User: How does this starting nanobody sit on its target, a predicted DNA-binding protein from Deinococcus?

Target: MMTELPKLGTPARHALSELGITCLEDLTRFSRAQIGNLHGVGPRTMSLLQAALSARGLSFQTAEAQVNAAKAKKAERNKP

Starting design: QVQLVESGGGLVQAGGSLRLSCAASGFTVSDHFMGWYRQAPGKQRELVAAIFEDGSTNYADFVKGRFTISRGNAKNTVYLQMNSLSVEDTAVYYCATLGPDPRTGRFVLYWGQGTQVTVSS

Modelled complex:
């Protein structure tokens, strides 16, 4: 069963739909930073999404998982 | 630098099949969101299929089980197997990945140049 997204402005709806995000559950495949830094997604949209996720016991992918993936790519080059 | 190159498009009769390829460089496809999109003349570009970092997939409703997105990690390539094609599937097909724009720090989609799929009735 899919949980409907909250009502969003047109730029935010477009940004999410381009990533295949049609329900709240789809957001859990992305980090807060990925979504919050999309063109068309601002702080108000993020507040709405965070509230909707929390109401369902869902969350964005953890920032630590995103940071560790990025560090692993850079650290292997930088670690002598 | 992110580069995506689509191939495998062409002319096919209705009911036929095509396999599209998206060769990637500058990043590892298995570590990133990858999407196939299409744009028909006079229409907005629309998502066809997505594959997420964890390997899970999502498809547009119009796909109706006819298409399959997959990735070949050894070739750093994402595929779209398209079966049971119809005239409505005629479009330019693009692949894309989500990544940071180094100039702004925003996350944006990086697009390939597209491959034409034409389905004749």
């Amino acid at each position: 069963m899919m949980t409907e997204l909250p009502k969003l402005g047109t730029p935010a709806r477009h940004a999410l739909s381009e990533l295949g995000i049609t329900c709240l559950e789809d957001l859990t495949r992305f980090s807060r930073a990925q979504i919050g830094n999309l063109h068309g997604v601002g702080p108000r949209t993020m507040s709405l999404l965070q509230a909707a996720l929390s109401a369902r016991g869902l969350s964005f992918q953890t920032a630590e998982a995103q940071v560790n993936a990025a560090k692993a790519k850079k650290a292997e080059r930088n670690k002598p | 630098q992110v580069q995506l190159v689509e191939s495998g498009g062409g002319l096919v009769q209705a009911g036929g099949s095509l396999r599209l390829s998206c060769a990637a460089s500058g990043f590892t496809v298995s570590d990133h969101f990858m999407g196939w999109y299409r744009q028909a003349p006079g229409k907005q570009r629309e998502l066809v299929a997505a594959i997420f970092e964890d390997g899970s997939t999502n498809y547009a409703d119009f796909v109706k089980g006819r298409f399959t997105i997959s990735r070949g990690n050894a070739k750093n390539t994402v595929y779209l197997q398209m079966n049971s094609l119809s005239v409505e599937d005629t479009a330019v097909y693009y692949c894309a990945t989500l990544g940071p724009d180094p100039r702004t720090g925003r996350f944006v989609l990086y697009w390939g140049q597209g491959t034409q799929v034409t389905v004749s009735s």

Reply: Binder F33 and L98 pack against target L19 and F30, and binder F52 against target R29 and F30. In CDR3, R106 and F107 engage the region around target N37, while in CDR2, S56 and N58 supply hydrogen bonds. Binder Y37 and L109 meet target E18. Numbering is sequential along each chain, not by an antibody scheme.

All structures and binding effects here are computed, not measured. Each mutant carries swaps in the binder and is compared with the template, the best design so far.

User: What does R106->G/F107->V do in CDR3?

Reply: It is predicted to weaken binding greatly. In the template, R106 hydrogen-bonds to the backbone of target N37, L38 and V41, and F107 lies against target A33, Q34 and N37. Smaller residues probably sacrifice much of this, though the mutant cannot be placed reliably.

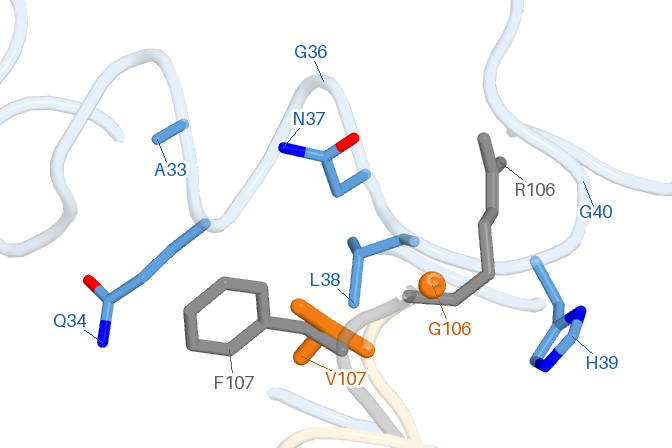
R106->G/F107->V near target A33, Q34 and N37, with old side chains gray, new ones orange and target residues blue. Only one of the repeated predictions is pictured each time, with dashes for its possible hydrogen bonds; the text follows the consensus of the predictions, so the two can differ.

User: And L98->T/G105->L, in the same loop?

Reply: It scores far below the template. Threonine puts a polar group where L98 meets hydrophobic target L19 and F30, while leucine adds bulk where G105 grazes target N37. The new pose is uncertain, and either swap could be responsible.

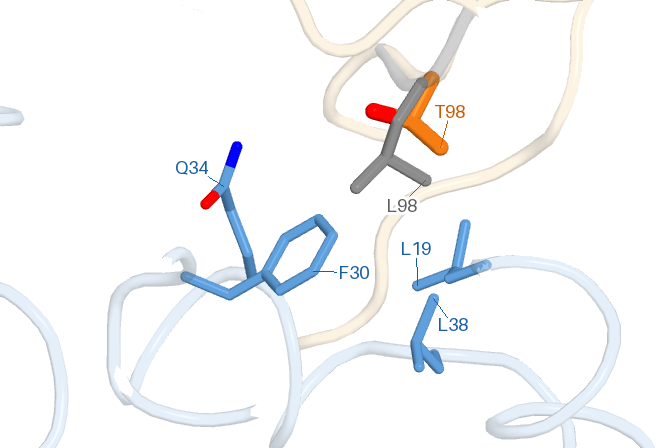
L98->T beside target L19, F30, Q34 and L38.

User: What about R106->T/F107->H?

Reply: This is a poorer predicted binder. Threonine lacks arginine's reach toward the target backbone, and histidine is more polar than phenylalanine. Either might loosen the fit around target N37, but the new contacts are unresolved.

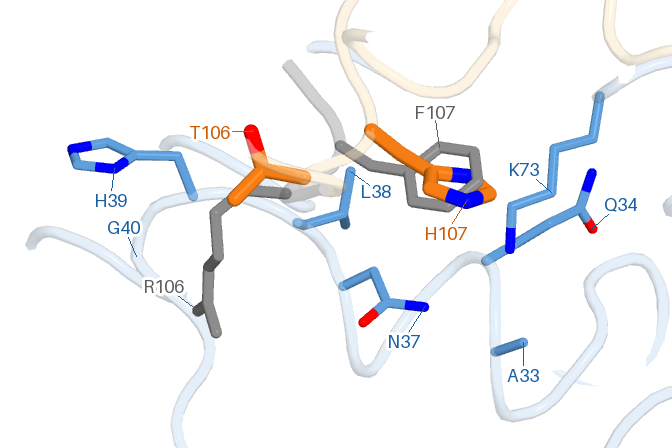
R106->T/F107->H near target A33, Q34 and N37.

User: How does L109->Y fare, further along CDR3?

Reply: It is predicted to be deleterious. L109 rests on target E18, where a larger ring may fit poorly, though no dependable pose confirms that.

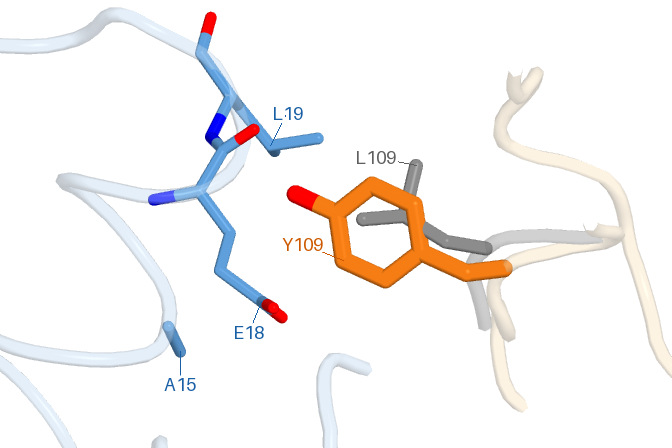
L109->Y beside target A15, E18 and L19.

User: And R106->A alone?

Reply: It scores below the template. Alanine's methyl group cannot reproduce arginine's side-chain hydrogen bonds and offers little surface to target N37. That is a chemical inference, since the mutant's placement is unclear.

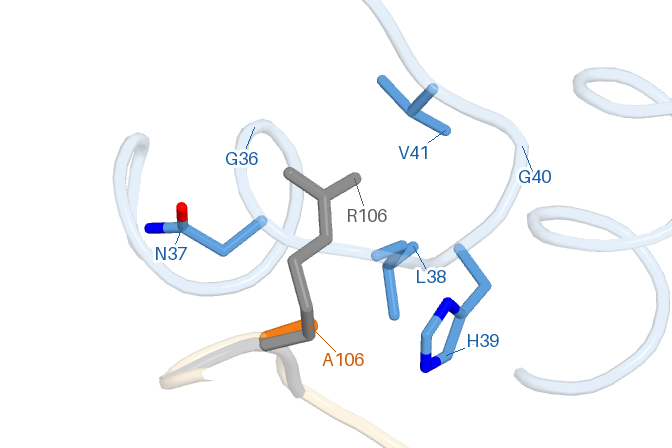
R106->A near target N37, L38 and V41.

User: What happens with F33->I/E53->Q, in CDR1 and CDR2?

Reply: The pair is predicted to weaken binding. F33 covers target L19 and F30, whereas E53 only brushes target Q34, Q61 and Q66. Losing the aromatic ring is a plausible cause, but the swaps are not separated and the pose is unsettled.

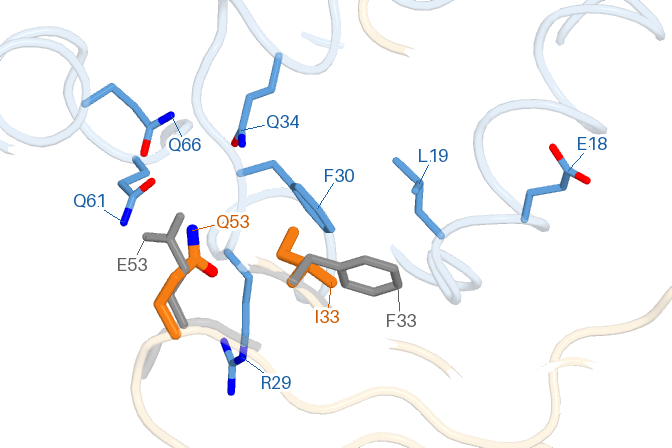
F33->I/E53->Q with target L19, F30, Q34 and Q61.

User: What does R106->T do by itself?

Reply: It gives a poorer predicted binder, with no trustworthy pose. Like alanine, threonine may be too short to engage target N37 and the loop beyond it.

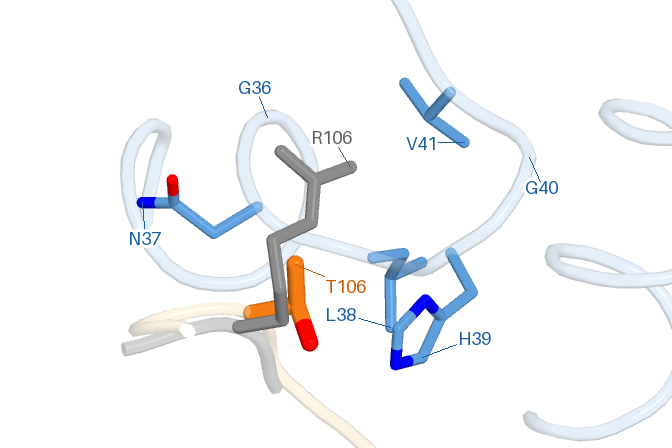
R106->T near target N37, L38 and V41.

User: And L98->I?

Reply: It is predicted to be strongly deleterious. Isoleucine is similarly hydrophobic but branches closer to the backbone, so shape may matter against target L19 and F30. Its own contacts cannot be assigned.

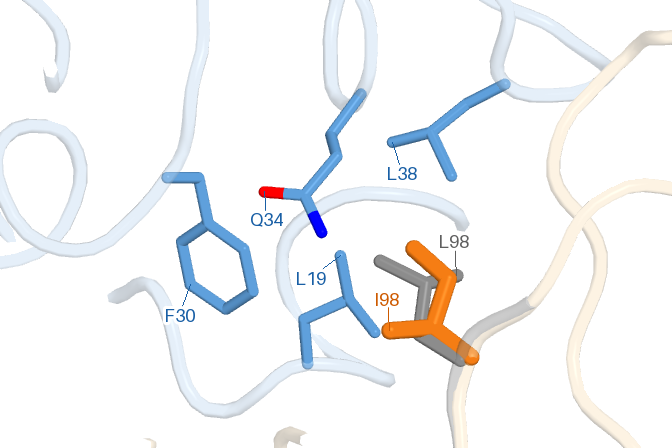
L98->I beside target L19 and F30.

User: How about F52->I, in CDR2?

Reply: It is predicted to be about neutral, so the template keeps F52. Isoleucine packs against target R29 and F30 as the ring does. Binder S56 loses its hydrogen bond to target R29, but new ones may compensate: binder D54 to target Q61, and binder R106 to the backbone of target G36.

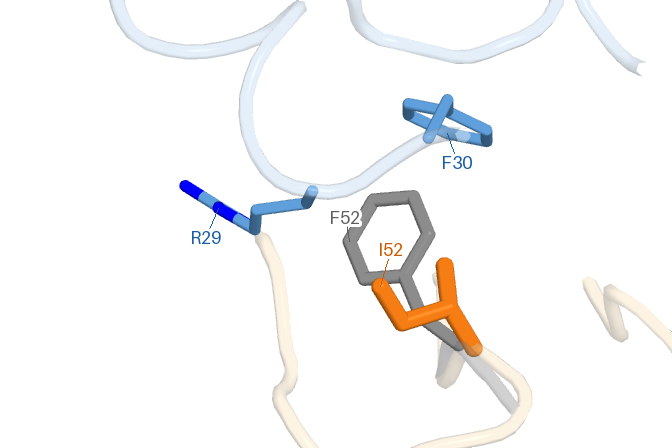
F52->I beside target R29 and F30.

User: What does G105->R/F107->R do?

Reply: It scores far below the template. The ring lying on target A33 and Q34 is gone, and consecutive arginines crowd positive charge into CDR3. Either could disturb the loop, whose placement is now uncertain.

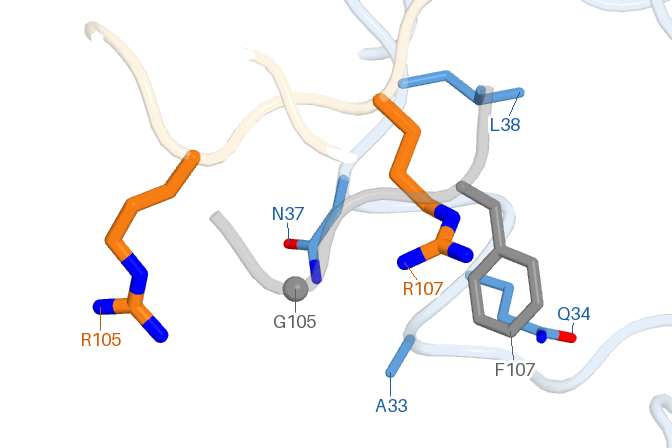
G105->R/F107->R near target A33, Q34 and N37.

User: And L98->V?

Reply: This is a much poorer predicted binder, without a reliable pose. Valine, like isoleucine and threonine, branches near the backbone, suggesting that leucine's more distant fork is what fits target L19 and F30.

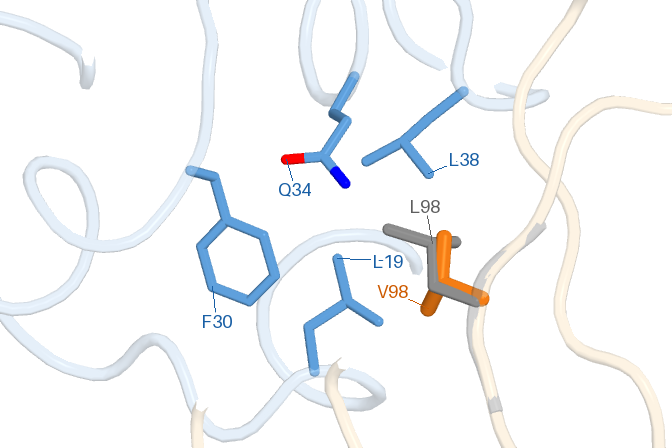
L98->V beside target L19 and F30.

User: What about R106->L/F107->Y?

Reply: It is predicted to strengthen binding and becomes the template. L106 gives up arginine's hydrogen bonds and packs against target N37 and H39. Y107 retains packing on target A33 and Q34 and the backbone-to-backbone hydrogen bond with target N37, though it no longer packs there. A sizeable nonpolar side chain at 106 may substitute for arginine where short ones cannot, but neither swap can be credited alone.

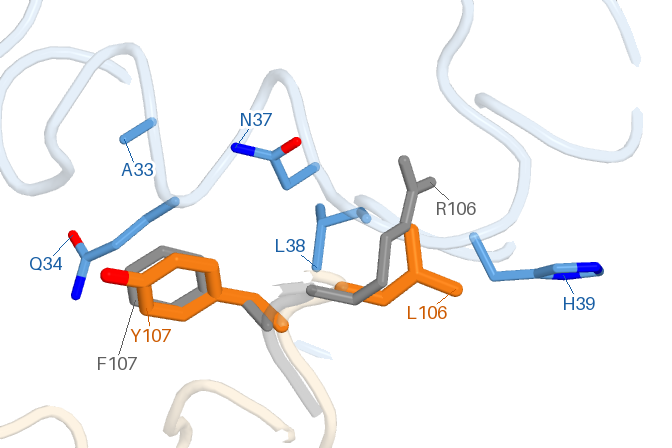
R106->L/F107->Y with target A33, Q34, N37 and H39.

User: How does S30->Y/F52->D fare, in CDR1 and CDR2?

Reply: The combination is predicted to be highly deleterious. In the template, S30 has a backbone hydrogen bond with target K73, and F52 covers target R29 and F30. A charge beside target F30 could be costly, as could tyrosine's bulk, but no clear pose distinguishes these explanations.

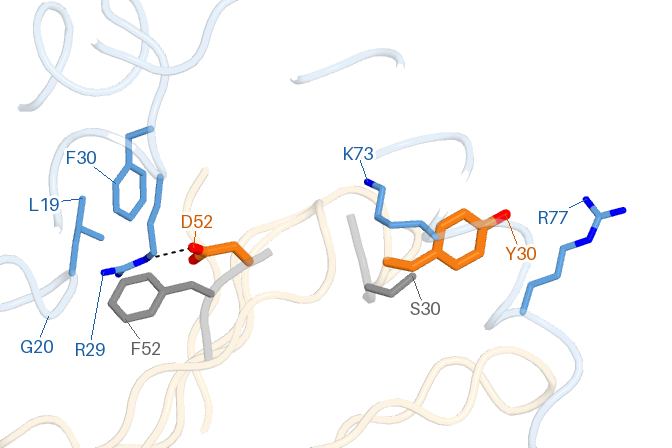
S30->Y/F52->D with target R29, F30 and K73.

User: And E53->S/S56->G, both in CDR2?

Reply: It scores far above the template, and both swaps carry forward. Beforehand, E53 has a backbone hydrogen bond with target K73, and S56 bonds to target R29. Afterward, S53 only skims target R29 and Q61, G56 grazes target R29, and binder L106 loses its packing on target H39. These contacts do not explain the gain.

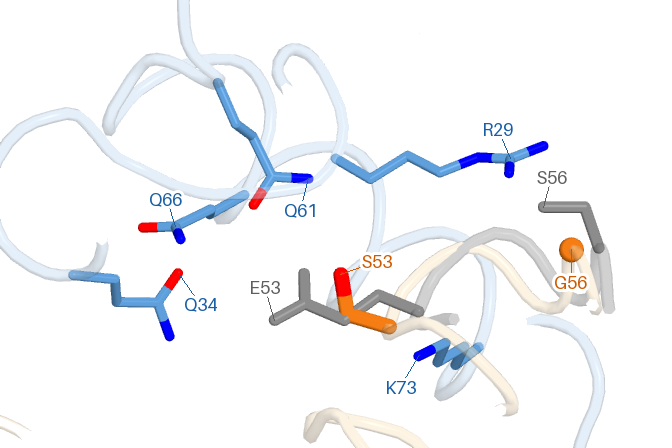
E53->S/S56->G near target R29, Q61 and K73.

User: What does F33->K do?

Reply: It is predicted to weaken binding sharply. The mutant's arrangement is uncertain, but trading a ring for a flexible, charged chain probably suits hydrophobic target L19 and F30 poorly.

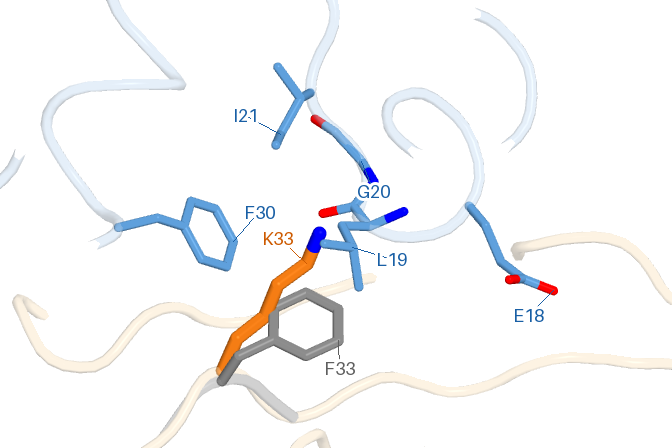
F33->K beside target E18, L19 and F30.

User: And L109->H?

Reply: The mutant scores far below the template, where L109 now touches both target E18 and L19. As with tyrosine, no convincing pose emerges, and a polar ring may fit this spot less well than an aliphatic chain.

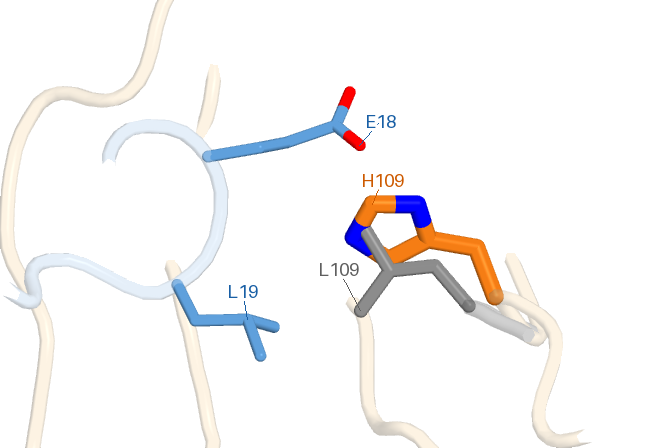
L109->H beside target E18 and L19.

User: What about L98->T on its own?

Reply: It is a far poorer predicted binder. L98 nestles against target L19, F30 and Q34 in this template. Threonine's contacts are unresolved, but its shorter, polar side chain probably cannot fill that space.

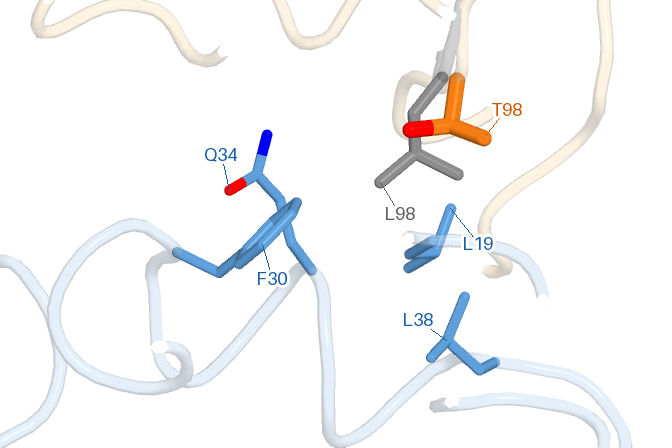
L98->T beside target L19, F30 and Q34.

User: How does L106->M fare?

Reply: It is predicted to be beneficial and joins the template. Where leucine packs only against target N37, methionine reaches target N37, L38 and H39. Its longer, unbranched chain may follow this surface more closely.

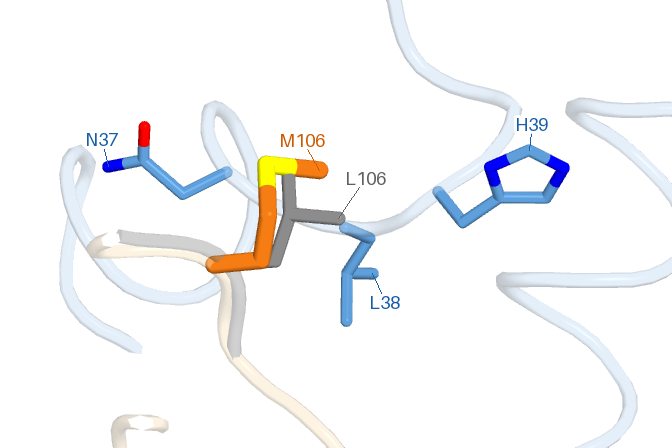
L106->M with target N37, L38 and H39.

User: And N58->L, in CDR2?

Reply: This swap is predicted to weaken binding greatly. N58 hydrogen-bonds to target D26 and the backbone of target G20, whereas leucine merely rests against that glycine. Binder F52 also loses contact with target G20, and binder S53 loses a hydrogen bond it makes in this template to the backbone of target R29. The amide may therefore help position CDR2.

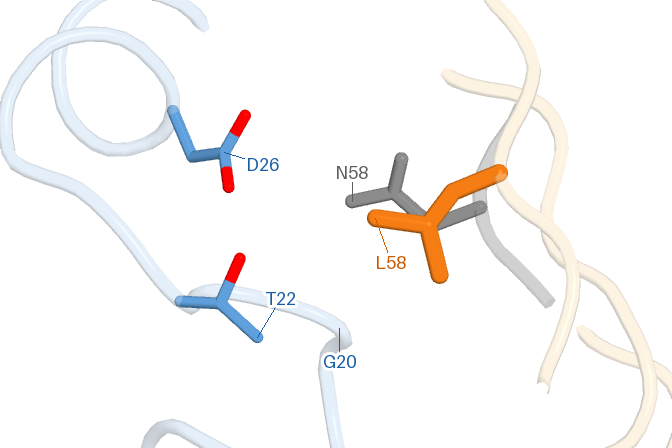
N58->L near target G20, T22 and D26.

User: Which design is best overall, and what does this target want from a binder?

Reply: The best carries E53->S/S56->G/R106->M/F107->Y. It is a far better predicted binder than the start, with a confidently modelled interface.

Final design: QVQLVESGGGLVQAGGSLRLSCAASGFTVSDHFMGWYRQAPGKQRELVAAIFSDGGTNYADFVKGRFTISRGNAKNTVYLQMNSLSVEDTAVYYCATLGPDPRTGMYVLYWGQGTQVTVSS

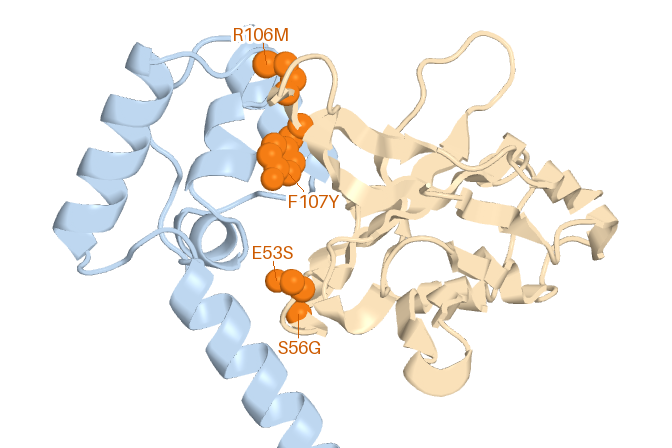
The whole final complex, with the target pale blue, the binder pale orange and side chains that differ from the start as orange spheres.

The predictions favor a hydrophobic center over target L19 and F30, built from binder F33 and L98. Position 98 appears to need leucine's shape, whereas neighboring contact position 52 accepts phenylalanine or isoleucine. Elsewhere in CDR3, they favor a long side chain at 106, preferably methionine, an aromatic phenylalanine or tyrosine at 107 over target A33 and Q34, and leucine at 109 against target E18.

In CDR2, they favor the hydrogen-bonding amide of N58 and the small S53 and G56 as a pair. The final model also has a salt bridge from binder D54 to target R29 and a hydrogen bond from binder Y37 to the backbone of target E18, though no swap tests either position.

The predictions disfavor charge at binder position 33, branching near the backbone at 98, short side chains at 106, polar rings at 109, and leucine in place of the amide at 58.